# Mutations at the interface of a nanobody and a bacterial restriction endonuclease

A helical asparagine of the target, a bacterial restriction endonuclease, lies within reach of all three CDR loops of the starting nanobody (VHH). Every structure and binding outcome described here is computed, and none is measured.

Target sequence: MRIPQPIGEKGSLKWIQFLVNENSEILNKKIQDHIKEELTQIDWVSPKKEDEFTEYRDGDFLKILGIEGHLTKLSHFWPNSGPQWDALGKFENKYHFIVEAKANIPEILSSCKAKSETSKKQIEKSVENTKHFLNVTPEKNWLTNFYQYANRIYHLYFLREVCGVNAYLIFIYFCNDSTHSPTSHEQWEGALKLQKNLMSLNRHKLQQYVIDIFIDINELKSNKSINQTA

Starting nanobody: QVQLQESGGGLEQPGGSLRLSCATSGVKGFIIDVGWYRQAPGKQRELVATFPVFGDPEYADFVEGRFTISRDNAKNTVYLQMNGLRPEDTAVYYCHAAPPRAPLPGGVHYWGQGTQVTVSS

Predicted structure:
Amino acid sequence: MRIPQPIGEKGSLKWIQFLVNENSEILNKKIQDHIKEELTQIDWVSPKKEDEFTEYRDGDFLKILGIEGHLTKLSHFWPNSGPQWDALGKFENKYHFIVEAKANIPEILSSCKAKSETSKKQIEKSVENTKHFLNVTPEKNWLTNFYQYANRIYHLYFLREVCGVNAYLIFIYFCNDSTHSPTSHEQWEGALKLQKNLMSLNRHKLQQYVIDIFIDINELKSNKSINQTA
Amino acid sequence: QVQLQESGGGLEQPGGSLRLSCATSGVKGFIIDVGWYRQAPGKQRELVATFPVFGDPEYADFVEGRFTISRDNAKNTVYLQMNGLRPEDTAVYYCHAAPPRAPLPGGVHYWGQGTQVTVSS
């Protein structure tokens, strides 16, 4: 599904739109620090100003990444209304980047809202496959408190292991965001340690492909004026 | 440990039917890709059918719609319904299982002991 977005006025919507359209060099550099290969130019395909800041989910996120050969696998893996990616990028046909952005700690809390019994069973099957691959404790319930985080991990498993796509999952944590409830870098680190411990995800087989990026809003002000966005 | 045990092979006449079963243990059925292979004397083992966890059943061209793979995840059992049997279907049939992963060399594969299917000429 293609989901056009309004111009972001605050929080992670504002800052992800700014990073992708006004200064992707900050984002690219922080990604480069985690990847040995030189990434000369990451092609950020979403959310683009010229494309109504559109965000993508389900089959359309595969299409915008140029990997639509996996559409049938995705339809078996996850019901409609999968994760809506805050950004999507690629480097040639070699790497693919799926991005989630957060601006405050409460945004990490979520639960699964699947309504149909068929959708619940499909999600449970994929959850069990992912947990089995990650070698994590099966009895941990990822559907209640940290569903959005878990859901992004399930889709990283899908892309890398089921499809053989060289994907990285990027979590962007905006620090000191005065446009919303500000969170310091240290507060983020504490909250994320607790989250990963409660999920039994301190160590897992995909951890090298999960990149946590912390961006202080002051870094964005020093590189480009944010008052131009009103 | 994943274990596979086939049954249901035997002797049949051309045009006849057989139903092969594969009992799986050591893993829940919905977390593995399953399939059937066969090997005739003097030939290499060849794919007959697959049923991925995250995909539709697929069949080799020589099946020509005669065989149907199915799975009962509650019973941890995989089936191959074989109809319209021909003498060239004579082979040892093997149940196969693997993790639901992109095809990679050196992947983990599980095999049964095989069951003989013989179709008299």
């Amino acid at each position: 599904m293609r989901i056009p977005q309004p111009i972001g006025e605050k929080g992670s919507l504002k800052w992800i739109q700014f990073l992708v359209n006004e200064n992707s060099e900050i984002l690219n550099k922080k990604i480069q620090d985690h990847i040995k290969e030189e990434l000369t130019q990451i092609d950020w395909v979403s959310p683009k100003k010229e494309d109504e800041f559109t965000e993508y989910r389900d089959g359309d996120f595969l299409k915008i990444l140029g990997i639509e050969g996996h559409l049938t696998k995705l339809s078996h893996f996850w019901p409609n209304s999968g994760p809506q990616w805050d950004a999507l990028g690629k480097f040639e046909n070699k790497y693919h980047f799926i991005v989630e952005a957060k601006a405050n700690i409460p945004e990490i809390l979520s639960s699964c809202k699947a309504k149909s019994e068929t959708s619940k069973k499909q999600i449970e099957k994929s959850v069990e496959n992912t947990k089995h691959f990650l070698n994590v404790t099966p009895e941990k319930n990822w559907l209640t408190n940290f569903y959005q985080y878990a859901n992004r991990i399930y889709h990283l498993y899908f892309l890398r292991e089921v499809c053989g796509v060289n994907a990285y999952l990027i979590f962007i944590y905006f620090c000191n965001d005065s446009t919303h409830s500000p969170t310091s870098h240290e507060q983020w680190e504490g909250a994320l340690k607790l989250q990963k411990n409660l999920m039994s995800l301190n160590r897992h087989k995909l951890q090298q492909y999960v990149i946590d990026i912390f961006i202080d809003i002051n870094e964005l002000k020093s590189n480009k004026s944010i008052n131009q966005t009103a | 440990q994943v274990q596979l045990q086939e049954s249901g092979g035997g002797l049949e006449q051309p045009g006849g039917s057989l139903r092969l079963s594969c009992a799986t243990s050591g893993v829940k059925g919905f977390i593995i890709d399953v399939g059937w292979y066969r090997q005739a004397p003097g030939k290499q083992r060849e794919l007959v059918a697959t049923f991925p966890v995250f995909g539709d059943p697929e069949y080799a061209d020589f099946v020509e719609g005669r065989f149907t793979i199915s799975r009962d995840n509650a019973k941890n059992t995989v089936y191959l319904q074989m109809n319209g049997l021909r003498p060239e279907d004579t082979a040892v049939y093997y149940c196969h299982a693997a993790p639901p992963r992109a095809p990679l060399p050196g992947g983990v594969h599980y095999w049964g002991q095989g069951t003989q299917v013989t179709v008299s000429s």

Numbering is sequential along each chain and follows no antibody scheme. The asparagine is target N129. In CDR1, binder F30 and I31 lie along the helix running from target K125 to H132. In CDR2, binder F54 sits among target H76, F77, K125, S126, N129 and V162, while binder D56 hydrogen-bonds to H76. In CDR3, binder R101 and A102 engage target E161.

Each candidate is made from, and compared with, the best design so far, called the reference. Mutations always belong to the binder.

## F54→H and G55→P

With F54→H and G55→P in the binder, predicted affinity falls sharply. The candidate has no reliable placement on the target. Histidine is smaller and more polar than the phenyl ring it replaces, and proline restricts CDR2 where glycine grazes target H76. Either could unsettle the loop.

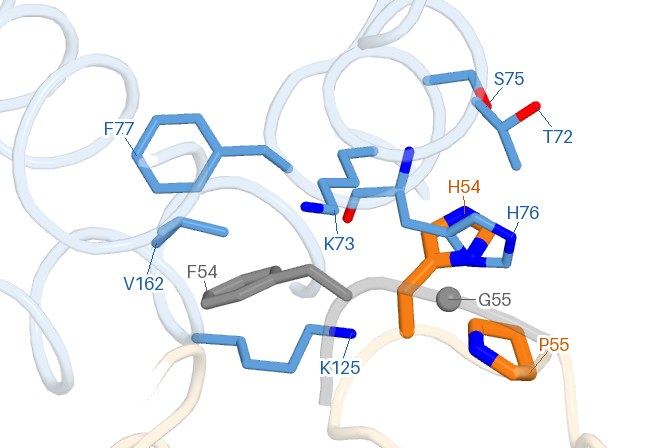
F54→H and G55→P overlaid on the reference pose near target H76, F77 and K125, with old side chains gray, new ones orange and target residues blue. Only one of the repeated predictions is pictured each time, with dashes for its possible hydrogen bonds; the description keeps to bonds found in a majority of the models.

## P100→R and A102→L

The predicted effect of P100→R and A102→L is much weaker binding. In the reference, binder P100 brushes target N129, Y157, E161 and V162, and A102 makes a backbone hydrogen bond with E161. Larger side chains may crowd this close approach, although no dependable complex emerges to show it.

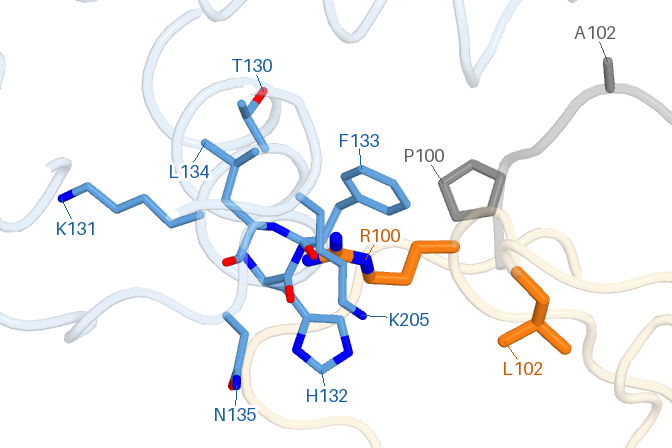
P100→R and A102→L overlaid on the reference pose, with target T130 to N135 and K205.

## F30→Y and I31→L

Against the reference, F30→Y and I31→L are predicted to make a better binder. In CDR1, Y30 retains the phenylalanine's contacts with target K125 and E128 and its backbone hydrogen bond to N129. L31 still rests against N129 and H132 but leaves E128. These contacts do not explain the gain. The candidate becomes the reference.

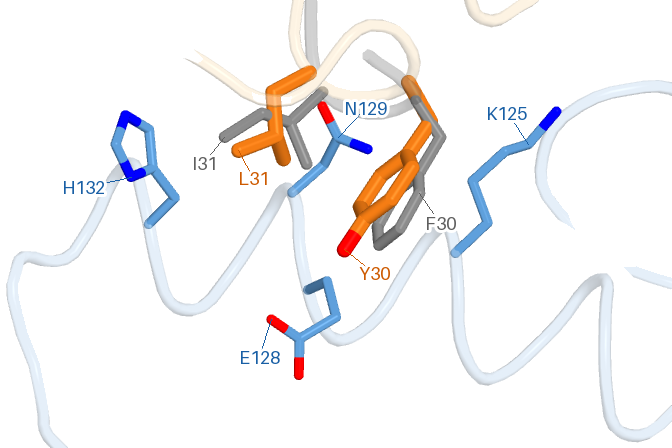
F30→Y and I31→L beside target K125, E128, N129 and H132.

## P100→W and R101→K

P100→W with R101→K greatly weakens modelled binding. Both CDR3 positions touch target E161 and V162 only lightly in this reference, and the candidate cannot be placed with confidence. Lysine preserves the charge with less reach, while tryptophan adds bulk and removes proline's backbone constraint.

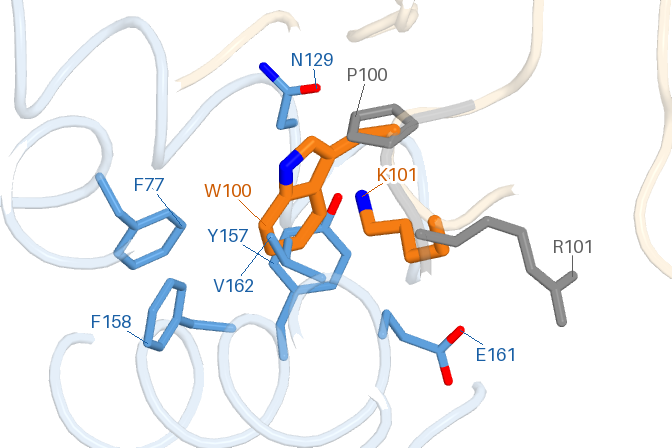
P100→W and R101→K overlaid on the reference pose near target Y157, E161 and V162.

## F54→S and D56→H

Introducing F54→S and D56→H lowers expected affinity steeply. No trustworthy binding mode remains. Serine would leave the space beside target F77 and V162 largely empty, and histidine replaces the carboxylate that hydrogen-bonds to target H76.

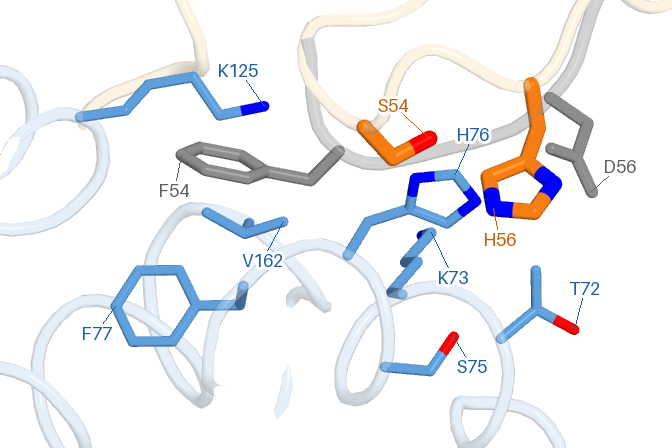
F54→S and D56→H overlaid on the reference pose near target H76, F77 and V162.

## V53→A and A102→P

Binding is expected to become far weaker with V53→A and A102→P. The candidate's position is unresolved. Alanine trims a CDR2 side chain that leans on target K125. Proline lacks an amide hydrogen, so it may be unable to maintain the backbone bond between binder position 102 and target E161.

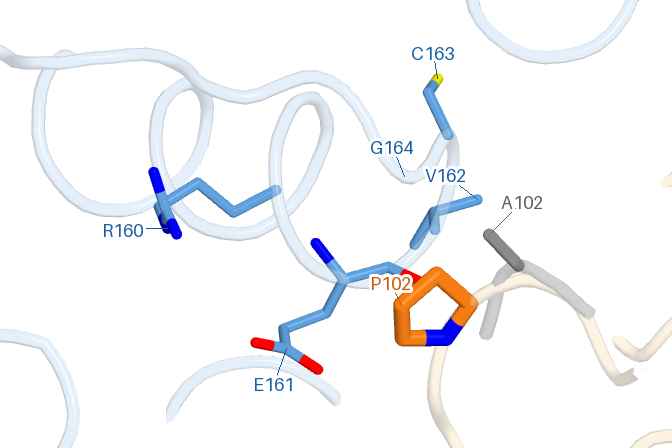
A102→P overlaid on the reference pose beside target R160 to G164.

## F54→W and P100→L

F54→W and P100→L are predicted to leave a much poorer binder than the reference. Both retain hydrophobic character, yet no convincing complex forms. The indole may be too large for the pocket between target H76, F77 and V162, or leucine may loosen CDR3 beside it.

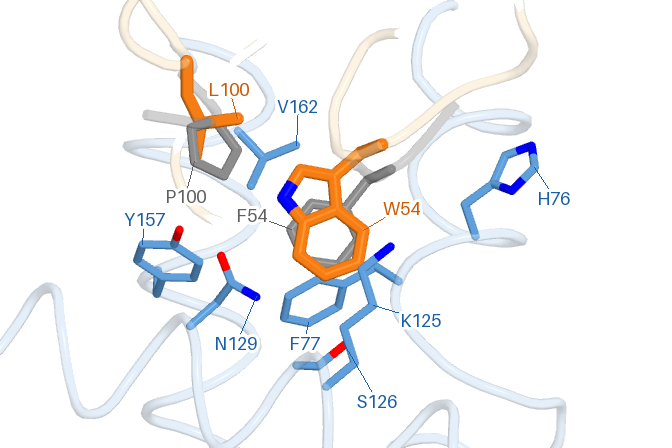
F54→W and P100→L with target H76, F77, N129, Y157 and V162.

## L31→Y and G55→D

L31→Y with G55→D improves predicted binding. CDR1 rearranges: Y31 lies against target K125 and N129 and takes over the backbone hydrogen bond to N129. Binder Y30 moves from K125 and E128 to N129 and H132. In CDR2, D55 reaches target K73, whose positive charge should suit a carboxylate. Either change may supply the gain, and both enter the reference.

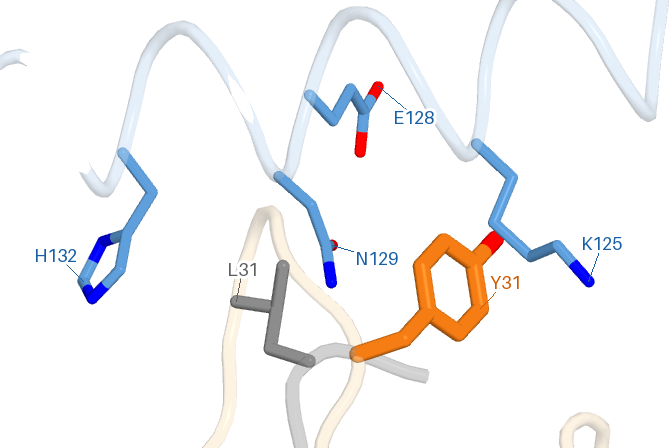
L31→Y beside target K125, E128, N129 and H132.

## Y31→L and G107→P

When Y31→L and G107→P are introduced, computed affinity drops substantially. L31 touches target E128 and N129 but loses the backbone hydrogen bond, and binder Y30 slips back toward K125. Position 107 makes no lasting target contact before or after. The undoing of the CDR1 arrangement is a plausible cause, although proline could also distort CDR3.

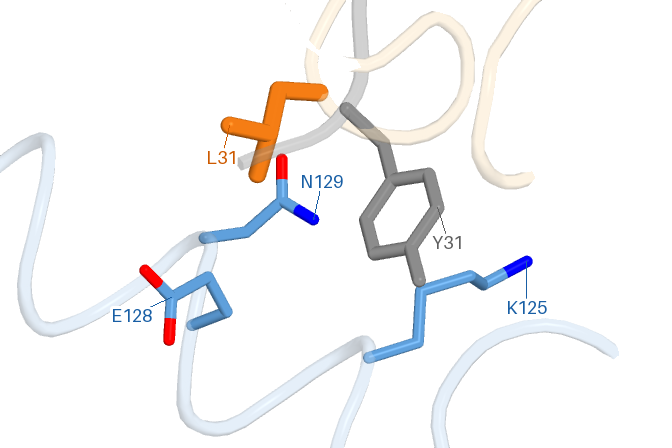
Y31→L beside target K125, E128 and N129.

## Y31→W and R101→T

The computed result of Y31→W and R101→T is far weaker binding. The model finds no secure fit. Tryptophan may be too broad for the tyrosine's place against target K125 and N129, and threonine removes a positive charge near target E161.

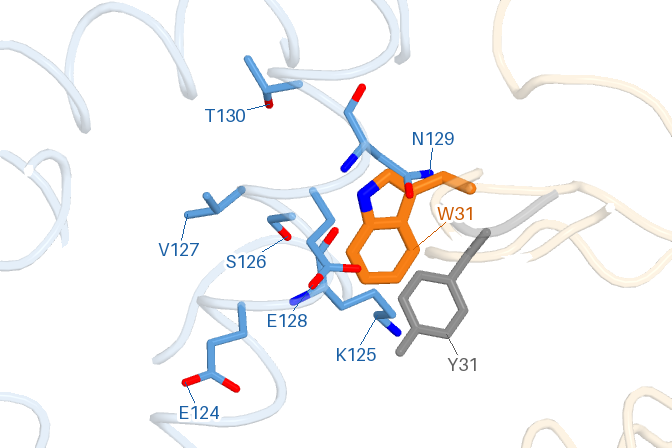
Y31→W overlaid on the reference pose along target E124 to T130.

## F54→Y and L104→R

Relative to the reference, F54→Y and L104→R yield a better predicted binder. Y54 stays against target H76, F77, S126 and V162, giving up packing with K125 and N129 while forming hydrogen bonds to S126 and N129. Its hydroxyl appears to suit the pocket's polar side.

In CDR3, R104 forms a salt bridge with target E161, where leucine had no persistent contact. Binder A102 also gains a backbone hydrogen bond with V162 and contact with C163. The individual contributions are not separated, and both mutations are carried forward.

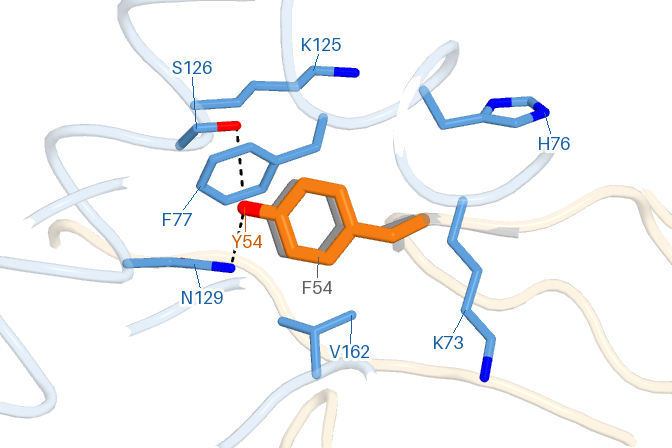
F54→Y among target H76, F77, S126, N129 and V162.

## Y31→F and Y54→Q

Y31→F with Y54→Q severely weakens predicted binding. The nanobody moves to a different surface, with F31 against target P4, Q5, P6 and E52, and Q54 against M1 and hydrogen-bonded to the R2 backbone. Losing a hydroxyl at 31 and a ring at 54 apparently leaves too little to hold the original site.

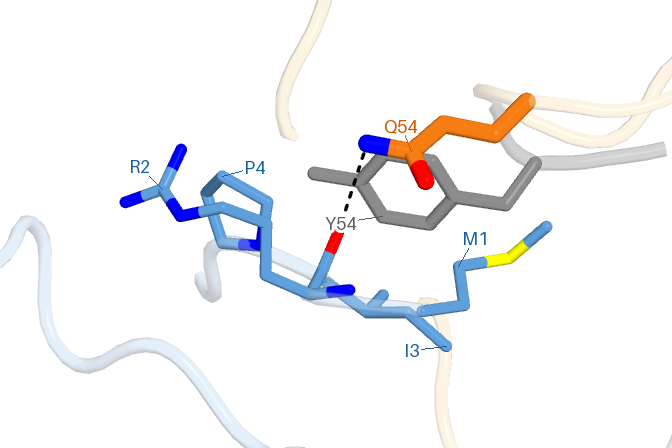
Y54→Q near target M1, R2, I3 and P4, with the reference binder overlaid on the new pose.

## Y31→L and P100→G

With Y31→L and P100→G, expected affinity falls markedly. L31 meets target N129 and H132 but lacks the tyrosine's K125 contact and backbone bond. G100 drifts from the target, and binder A102 loses V162 and C163, perhaps because CDR3 is more flexible. A new salt bridge between binder D55 and target K73 does not compensate.

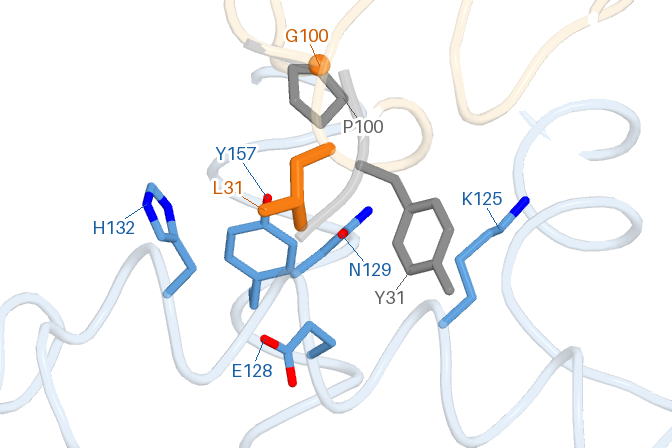
Y31→L and P100→G with target K125, E128, N129, H132 and Y157.

## Y54→H and D55→K

The predicted consequence of Y54→H and D55→K is a large loss of binding. No stable arrangement is identified. Histidine probably cannot both fill the pocket and reach target S126 and N129 as tyrosine does, and lysine brings a like charge toward target K73.

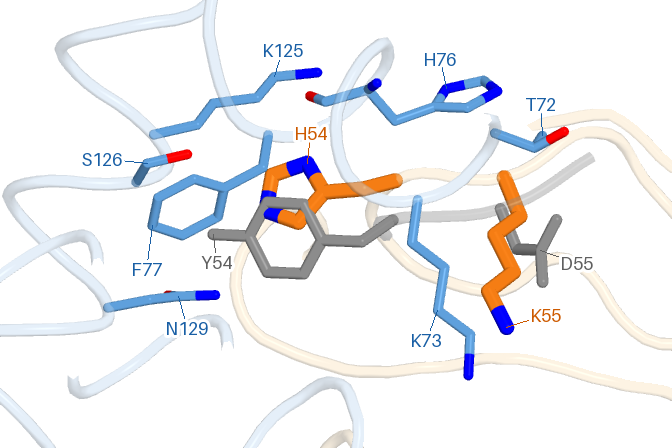
Y54→H and D55→K overlaid on the reference pose near target K73, H76, S126 and N129.

## Y31→R and Y54→W

Compared with the reference, Y31→R and Y54→W are predicted to give a far poorer binder. Its placement is uncertain. Arginine may be repelled by target K125, against which Y31 lies, while tryptophan lacks the hydroxyl of Y54 and may again overfill the pocket.

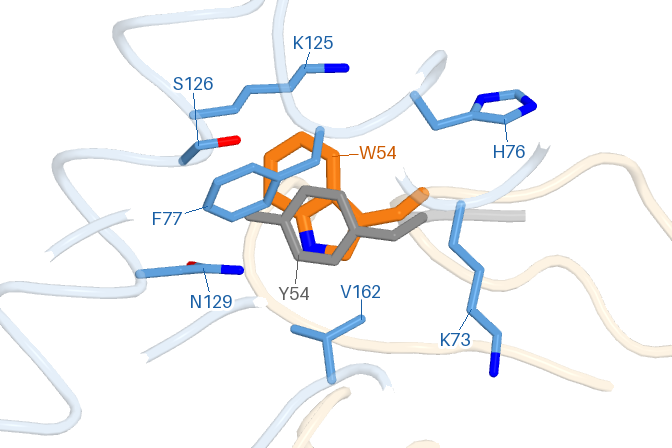
Y54→W overlaid on the reference pose among target H76, F77, S126, N129 and V162.

## Y31→L and R104→T

Y31→L with R104→T strongly impairs modelled binding. L31 shifts to target E128 and N129, and binder Y30 leaves N129 and H132 for K125. T104 loses the salt bridge to target E161, and binder A102 loses its bond with V162. Binder K28 pairs with target E128, but this appears insufficient to offset disruption in both loops.

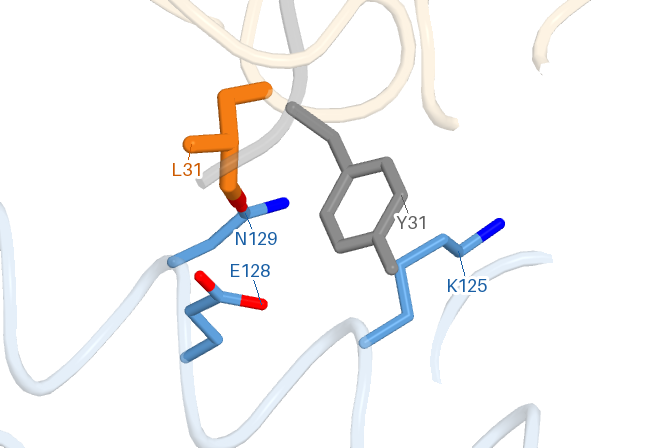
Y31→L beside target K125, E128 and N129.

## Y30→T and P100→I

Putting Y30→T and P100→I into the binder lowers predicted affinity, though less drastically than the preceding pair. T30 contacts target K125 and takes the backbone bond to N129 from binder Y31, which moves to H132. Binder Y54 gains contact with K125. I100 skims the same residues as proline, but the salt bridge from binder R101 to target E161 disappears. Either the CDR1 shift or this loss could account for the decline.

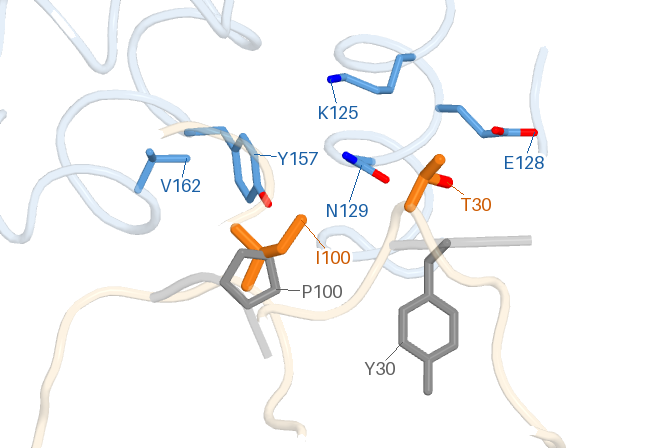
Y30→T and P100→I near target K125, E128, N129, Y157 and V162, with the reference binder overlaid on the new pose.

## The resulting design

The best design overall is the candidate that introduces F54→Y and L104→R. It differs from the start by F30→Y, I31→Y, F54→Y, G55→D and L104→R, and is predicted to bind far better, with a confidently modelled interface.

Final sequence: QVQLQESGGGLEQPGGSLRLSCATSGVKGYYIDVGWYRQAPGKQRELVATFPVYDDPEYADFVEGRFTISRDNAKNTVYLQMNGLRPEDTAVYYCHAAPPRAPRPGGVHYWGQGTQVTVSS

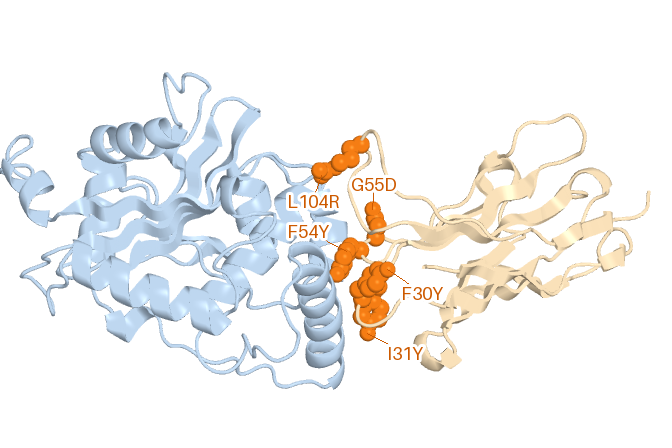
The final complex, with the target pale blue, the binder pale orange and side chains that differ from the start as orange spheres.

## What the target wants from a binder

In CDR1, the predictions favor tyrosines at binder positions 30 and 31, covering target K125, N129 and H132, with the backbone of 31 bonded to N129. In CDR2, they favor a six-membered aromatic ring at 54, preferably tyrosine, which lies against target H76, F77 and V162 while hydrogen-bonding to S126 and N129. Aspartates at 55 and 56 complement target K73 and H76. In CDR3, they favor arginines at 101 and 104 around target E161, proline at 100, and a small alanine at 102 whose backbone pairs with E161 and V162.

The predictions disfavor histidine, serine, glutamine or tryptophan at 54, replacing Y31 or P100, proline or lysine at 55, and leucine or proline at 102. Because every candidate carries paired mutations, these preferences are inferences, best supported at positions 31, 54 and 100, where several different candidates agree.